# Shaping an antibody against a pentapeptide repeat protein

The target is a pentapeptide repeat-containing protein from Apibacter.

Target sequence: MRILDNENLKKIIDDLRIKSGKSNFLIPIDLESSIIKDLIVERGGYIYANDSNVYFENSIFNESDLINTPFACYNWKFDNCIFIKCNLSKLFIPESEIKGCKFIECNLFEMNLEGALIEDSIFLTCDFSAADFDEATIKKTKFINNYNLSKEYGFKNIIEDCNVWDNKIIPL

Starting antibody Fv, numbered sequentially along each chain: VH: EVQLVESGGGLVQPGGSLRLSCAASGFTFDKSDIHWVRQAPGKGLEWVASIFIEISYTSYADSVKGRFTISADTSKNTAYLQMNSLRAEDTAVYYCARQYKSYIDYWGQGTLVTVSS VL: DIQMTQSPSSLSASVGDRVTITCRASQSINNKLAWYQQKPGKAPKLLIYSADDLQSGVPSRFSGSRSGTDFTLTISSLQPEDFATYYCQQYRNTPWTFGQGTKVEIK

Co-folded model of the target and the binder:
Amino acid sequence: MRILDNENLKKIIDDLRIKSGKSNFLIPIDLESSIIKDLIVERGGYIYANDSNVYFENSIFNESDLINTPFACYNWKFDNCIFIKCNLSKLFIPESEIKGCKFIECNLFEMNLEGALIEDSIFLTCDFSAADFDEATIKKTKFINNYNLSKEYGFKNIIEDCNVWDNKIIPL
Amino acid sequence: EVQLVESGGGLVQPGGSLRLSCAASGFTFDKSDIHWVRQAPGKGLEWVASIFIEISYTSYADSVKGRFTISADTSKNTAYLQMNSLRAEDTAVYYCARQYKSYIDYWGQGTLVTVSS
Amino acid sequence: DIQMTQSPSSLSASVGDRVTITCRASQSINNKLAWYQQKPGKAPKLLIYSADDLQSGVPSRFSGSRSGTDFTLTISSLQPEDFATYYCQQYRNTPWTFGQGTKVEIK
């Protein structure tokens, strides 16, 4: 596993932008089999990667995007990460691990979390519209003041030591 | 050893105000979830308000929304219930309670609030 | 809001009796149900969480069960210290709601 920190990753992104010149296209970075530690993504930033075995640790995502395409992106993990006002819509991370994370005011529209392990986490004021939790295992997690967390939450999943508070169902 | 000690109850006239305190010890208060539950004399239990201290989120029963405010002071390990515009139907023993995992596992001994002309 | 309907509202029993108290939720709450014991002038005490899990320090004569939205607290052999009021409580959704209580009295 390659280990990247905030400085390493910023250099990779900057080098890609210099080499590509001025472009309107999102250019994925190479994160295959990488552990990204202590990353801080500032407001308006993004991480775009179409790789597997991508691990984020102790990282903060501020008003930023995390993007992949739903093709061969497996085994993503987040440990002790914080997402504030992020756009995570359509992020494809089946069988992922989310541990000790906080998602605050995030867009989770159509996010794929099939078979994921979600543990010791907080989702506060997030949009879960059409998010896919099928076969997920969810433990020690609080869902507070969210929108459209599925009615089937807890029916087809393993749910242990979780709370759902003030969930709002708004028809699309 | 978990302890929750409520105080601040008493006799108050309708329309009056009262602040309840819940002094906590024996657990990590700043990452905890605290609830107020009340019991009118000879009646059952009714959830009143909750605070999720780590994220500063508060939630209220419809019967008290707009009149009661729950808060916490992590420097004093104390939760508060500010009760305004009190009514006769607010007469109850008020318990503070600690959440463990997803459920209440410990209750304080309660403090009596009597709202009477 | 999820209504919790508890029955009976009271019962009389003798030491050694098997006591059964039921609680019905107005909609699915999965296993997110707790049972509390409350003695006169005292705070409630947790007996059962997650419908059938026994809290540490609670005697094994207490047990819980679930069938759909119907929940049962059973005391297999009533003891003198078990004369109290028992409440169920759902913690699946806000507002958290309690049954109206079942008073267990000595016959």

All structures and binding outcomes here are computed predictions, not measurements.

## Around the target's Trp165 and Asp166

The first mutant has arginine in place of VH His35, a CDR-H1 residue that rests against the target's Trp165. With arginine there, the predicted verdict for binding is severe impairment. No reliable complex emerges, perhaps because a long, charged side chain fits poorly beside the indole ring. The starting design remains the incumbent.

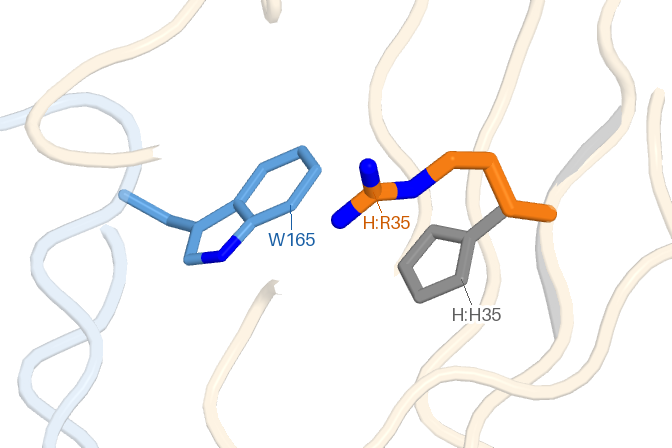
Arginine in place of VH His35 near the target's Trp165, with the old side chain gray, the new one orange and the target blue. Dashes in these pictures mark polar contacts in a single prediction; a bond that most other predictions lack is treated as absent in the text.

Next come serine in place of VL Asn30 and leucine in place of VL Thr94. The asparagine has no lasting target contact, while the threonine touches the target's Trp165 and hydrogen-bonds to Asp166 through both its backbone and side chain. Modelled with the target, this mutant seems a much weaker binder. Its position is uncertain. Leucine lacks threonine's hydroxyl, a plausible cause, although neither substitution is tested alone.

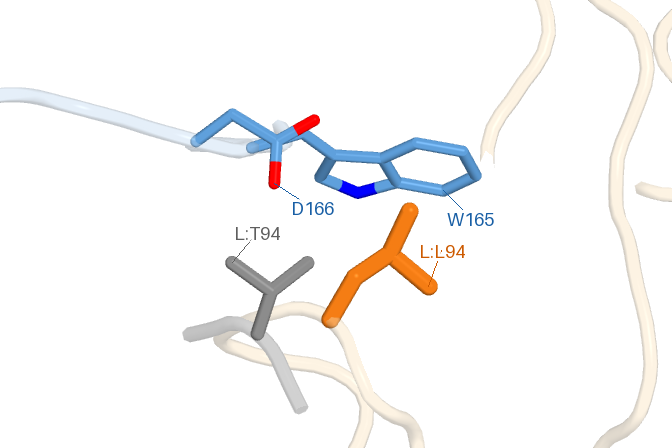
Leucine in place of VL Thr94, with the target's Trp165 and Asp166.

Another mutant carries arginine in place of VH Ser59 and threonine in place of VL Asn93. The serine meets the target's Trp165 and hydrogen-bonds to its Asp166; the asparagine grazes its Val164. Predicted binding with this pair worsens sharply. There is no dependable structure to inspect. Arginine may crowd a spot suited to a small hydroxyl, but either substitution could be responsible.

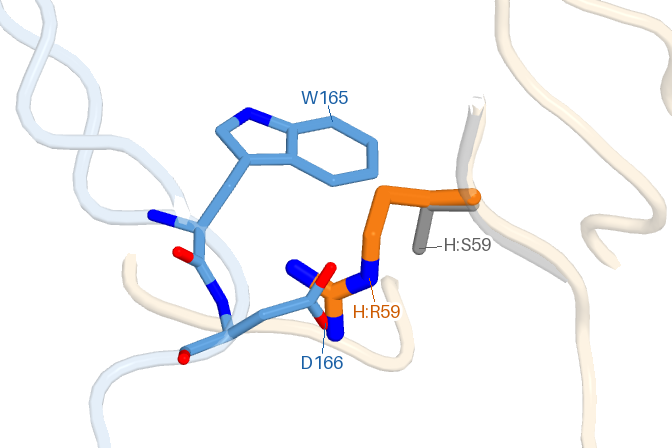
Arginine in place of VH Ser59, with the target's Trp165 and Asp166.

Proline in place of VH Ser59 now accompanies isoleucine in place of VH Ser102. The latter serine, in CDR-H3, lies against the target's Asp161 and Cys162 and makes a backbone hydrogen bond to its Asn163. Against the incumbent, this mutant loses heavily on predicted affinity. It finds no convincing placement. Proline removes a hydroxyl and restricts the backbone, isoleucine adds branched bulk, and either might spoil the fit.

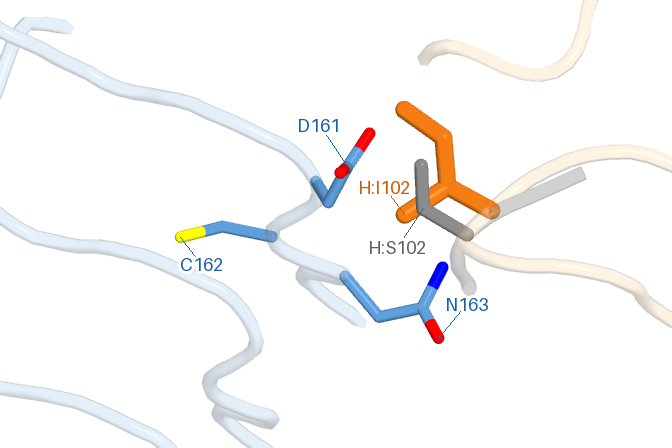
Isoleucine in place of VH Ser102, with the target's Asp161, Cys162 and Asn163.

## The target's Asp161, Lys142 and Val164

Still on the starting design, tyrosine goes in place of both VH Lys101, which forms a salt bridge with the target's Asp161, and VL Trp96, which leans on its Trp165. Applied to this binder, the pair is predicted to benefit binding, and the mutant becomes the incumbent.

VH Tyr101 lies against the same aspartate without the salt bridge, and VL Tyr96 hydrogen-bonds to the target's Trp165. That tryptophan gains contact with VH Tyr57 and loses it with VH Trp47. Meanwhile VH Phe52 reaches the target's Ile122, and VL Ser28 hydrogen-bonds to its Glu152. The gain may reflect this broader resettling, and neither tyrosine can take sole credit.

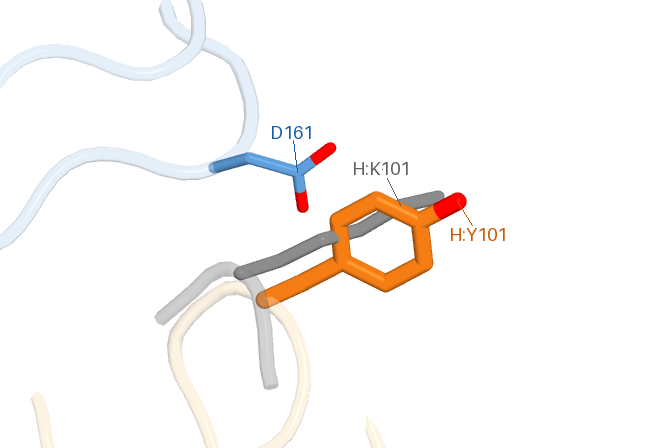
Tyrosine in place of VH Lys101, with the target's Asp161.

With both tyrosines carried forward, the next substitution is tyrosine in place of VH Asp33, which forms a salt bridge with the target's Lys142 and touches its Trp165. If it is introduced, the expected result is impaired binding. The antibody docks differently, with the new ring against the target's Ile104 and hydrogen-bonded to its Glu105. These contacts apparently do not repay the lost charge pair.

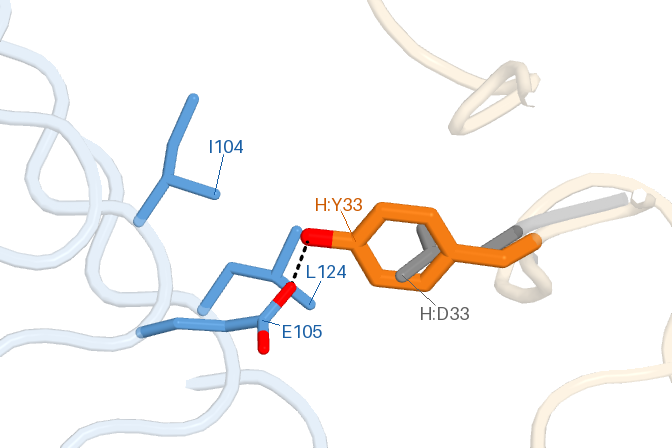
Tyrosine in place of VH Asp33, with the target's Ile104, Glu105 and Leu124.

Asparagine in place of VH Asp33 presents a similarly shaped but neutral group to the target's Lys142. In the modelled complex, this mutant appears to bind far more weakly. No trustworthy arrangement is found. Since the size hardly changes, the negative charge probably matters here.

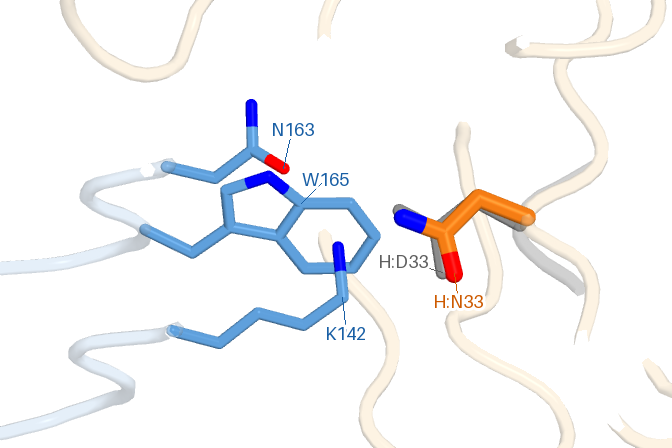
Asparagine in place of VH Asp33, with the target's Lys142, Asn163 and Trp165.

In CDR-L3, serine goes in place of VL Asn93, which in the incumbent sits against the target's Val164. Computed binding with serine falls steeply. The docking is unresolved, so the cause is unclear. A shorter side chain might lose that contact or alter the loop's shape, and the earlier mutant containing threonine here also fares badly.

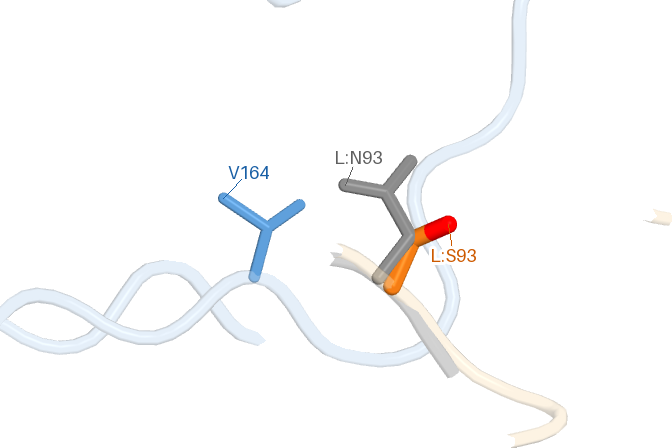
Serine in place of VL Asn93, with the target's Val164.

## CDR-H3, CDR-L3 and their neighbours

Glycine in place of VH Ser102 changes a residue that touches the target's Asp161 and makes a backbone hydrogen bond to its Asn163. Against the incumbent, this mutant wins on predicted affinity and is carried forward.

Glycine only brushes the target's Asn163, but neighbouring VH Tyr101 now reaches the target's Lys140 and Lys142, and VH Trp47 returns to its Trp165. The contacts of VH Phe52, VL Ser28 and VL Asn93 with the target's Ile122, Glu152 and Val164, respectively, drop away. Glycine's small size and flexibility probably let the adjacent ring settle more fully.

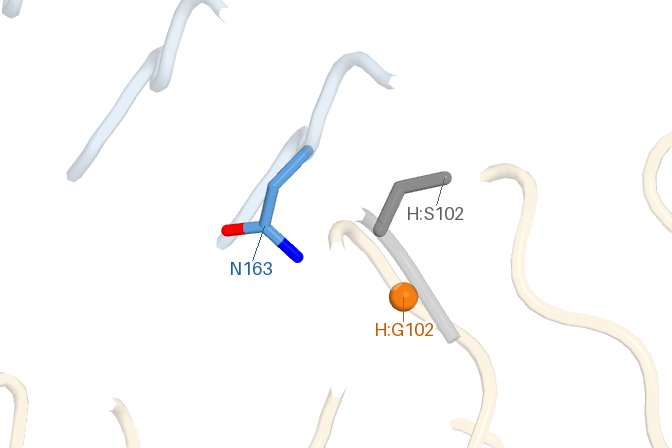
Glycine in place of VH Ser102, with the target's Asn163.

The following mutant has leucine in place of VH Tyr100 and serine in place of VL Tyr96. The first tyrosine skims the target's Lys140 and Asp161. The second hydrogen-bonds to the target's Asn163 and Val164 backbone and touches its Trp165. Together, the substitutions are predicted to be detrimental to binding. Neither new residue holds a contact, and VH Tyr101 slips off the target's Lys142. These losses probably explain the decline, though each substitution's share is unknown.

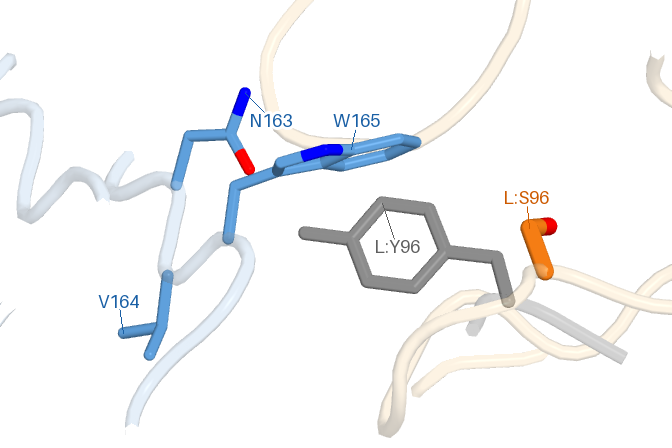
Serine in place of VL Tyr96, with the target's Asn163, Val164 and Trp165.

Alanine in place of VH Glu54 comes with glutamate in place of VH Tyr101. The original glutamate forms a salt bridge with the target's Lys102, while the tyrosine spans its Lys140, Lys142 and Asp161 through Asn163. If both are introduced, the predicted verdict is a major loss of binding. The complex is too uncertain to read. Losing the salt bridge, removing the ring or bringing an acid near the target's Asp161 could each contribute.

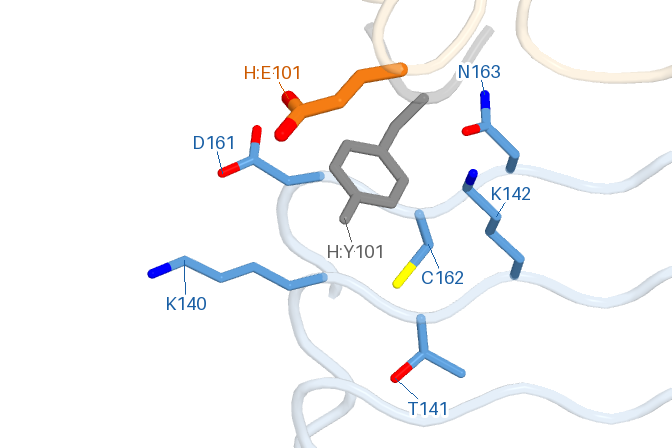
Glutamate in place of VH Tyr101, with the target's Lys140 through Lys142 and Asp161 through Asn163.

Asparagine in place of VL Tyr96 revisits the residue facing the target's Asn163, Val164 and Trp165. Modelled in complex, this mutant is seemingly a stronger binder, and it becomes the incumbent. Asparagine keeps the tryptophan contact but loses both hydrogen bonds, so the contacts do not explain the gain.

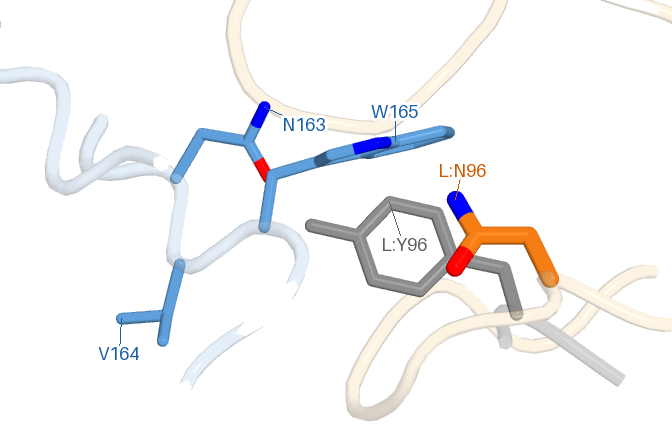
Asparagine in place of VL Tyr96, with the target's Asn163, Val164 and Trp165.

Next are glutamate in place of VH Asp33, the partner of the target's Lys142, and methionine in place of VL Thr94, which engages its Trp165 and Asp166. Binding with these substitutions is expected to worsen greatly.

Glutamate preserves the salt bridge. Methionine still touches the target's Trp165 but makes neither hydrogen bond to its Asp166. VH Trp47 and VH Ser59 leave that tryptophan as VH Ser50 meets it, and VH Phe52 gains contact with the target's Lys142. The missing hydroxyl would fit the earlier leucine result, though the longer acid could also shift the interface.

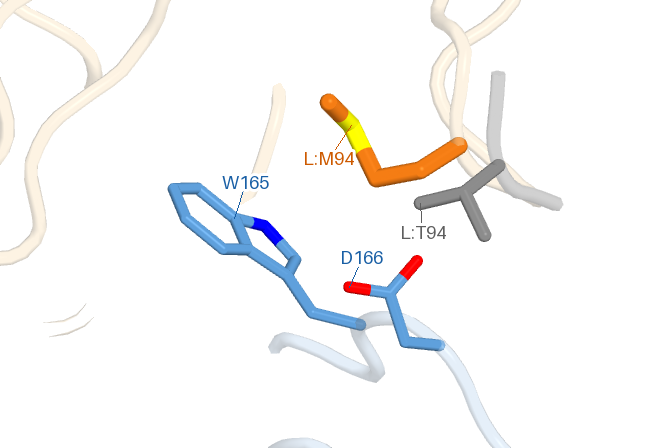
Methionine in place of VL Thr94, with the target's Trp165 and Asp166.

Asparagine also goes in place of VH Tyr101, which now covers the target's Lys140, Thr141, Lys142, Asp161 and Cys162 and hydrogen-bonds to the backbone of that Lys140. Against the incumbent, this mutant loses by a wide margin on predicted affinity. It has no well-defined placement. Like glutamate, asparagine probably cannot replace the ring's broad surface.

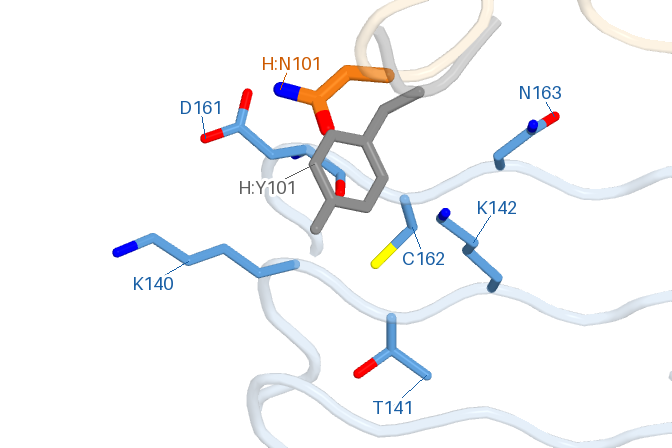
Asparagine in place of VH Tyr101, with the target's Lys140 through Lys142 and Asp161 through Asn163.

## The whole interface

The best design has tyrosine in place of VH Lys101, glycine in place of VH Ser102 and asparagine in place of VL Trp96. It is predicted to bind far better than the start, with a confidently modelled interface.

Final sequence: VH: EVQLVESGGGLVQPGGSLRLSCAASGFTFDKSDIHWVRQAPGKGLEWVASIFIEISYTSYADSVKGRFTISADTSKNTAYLQMNSLRAEDTAVYYCARQYYGYIDYWGQGTLVTVSS VL: DIQMTQSPSSLSASVGDRVTITCRASQSINNKLAWYQQKPGKAPKLLIYSADDLQSGVPSRFSGSRSGTDFTLTISSLQPEDFATYYCQQYRNTPNTFGQGTKVEIK

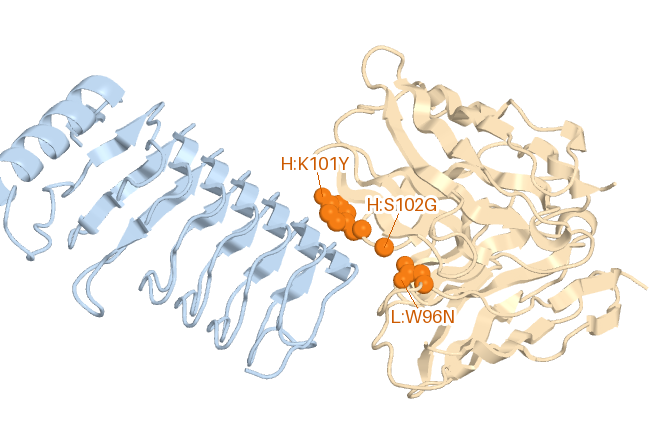
The final complex, with the target pale blue, the binder pale orange and side chains that differ from the start as orange spheres.

The predictions favor a binder that surrounds the target's Trp165, here with VH His35, VH Trp47, VH Phe52 and VL Asn96, and offers hydroxyls to its Asp166 from VH Tyr57, VH Ser59 and VL Thr94. VH Ile55 covers the target's hydrophobic Ile122, Leu124 and Ile144, though no mutant tests it. Acids meet the target's lysines: VH Asp33 pairs with its Lys142 and, on less direct evidence of importance, VH Glu54 with its Lys102. In CDR-H3, the favored combination is tyrosine at VH 101 beside glycine at VH 102.

The predictions argue against neutralizing VH Asp33, putting arginine at VH 35, swapping VH Tyr101 for a smaller polar residue or shortening VL Asn93 to serine. Paired substitutions also suggest avoiding the loss of the small hydroxyl side chains at VH 59 and VL 94.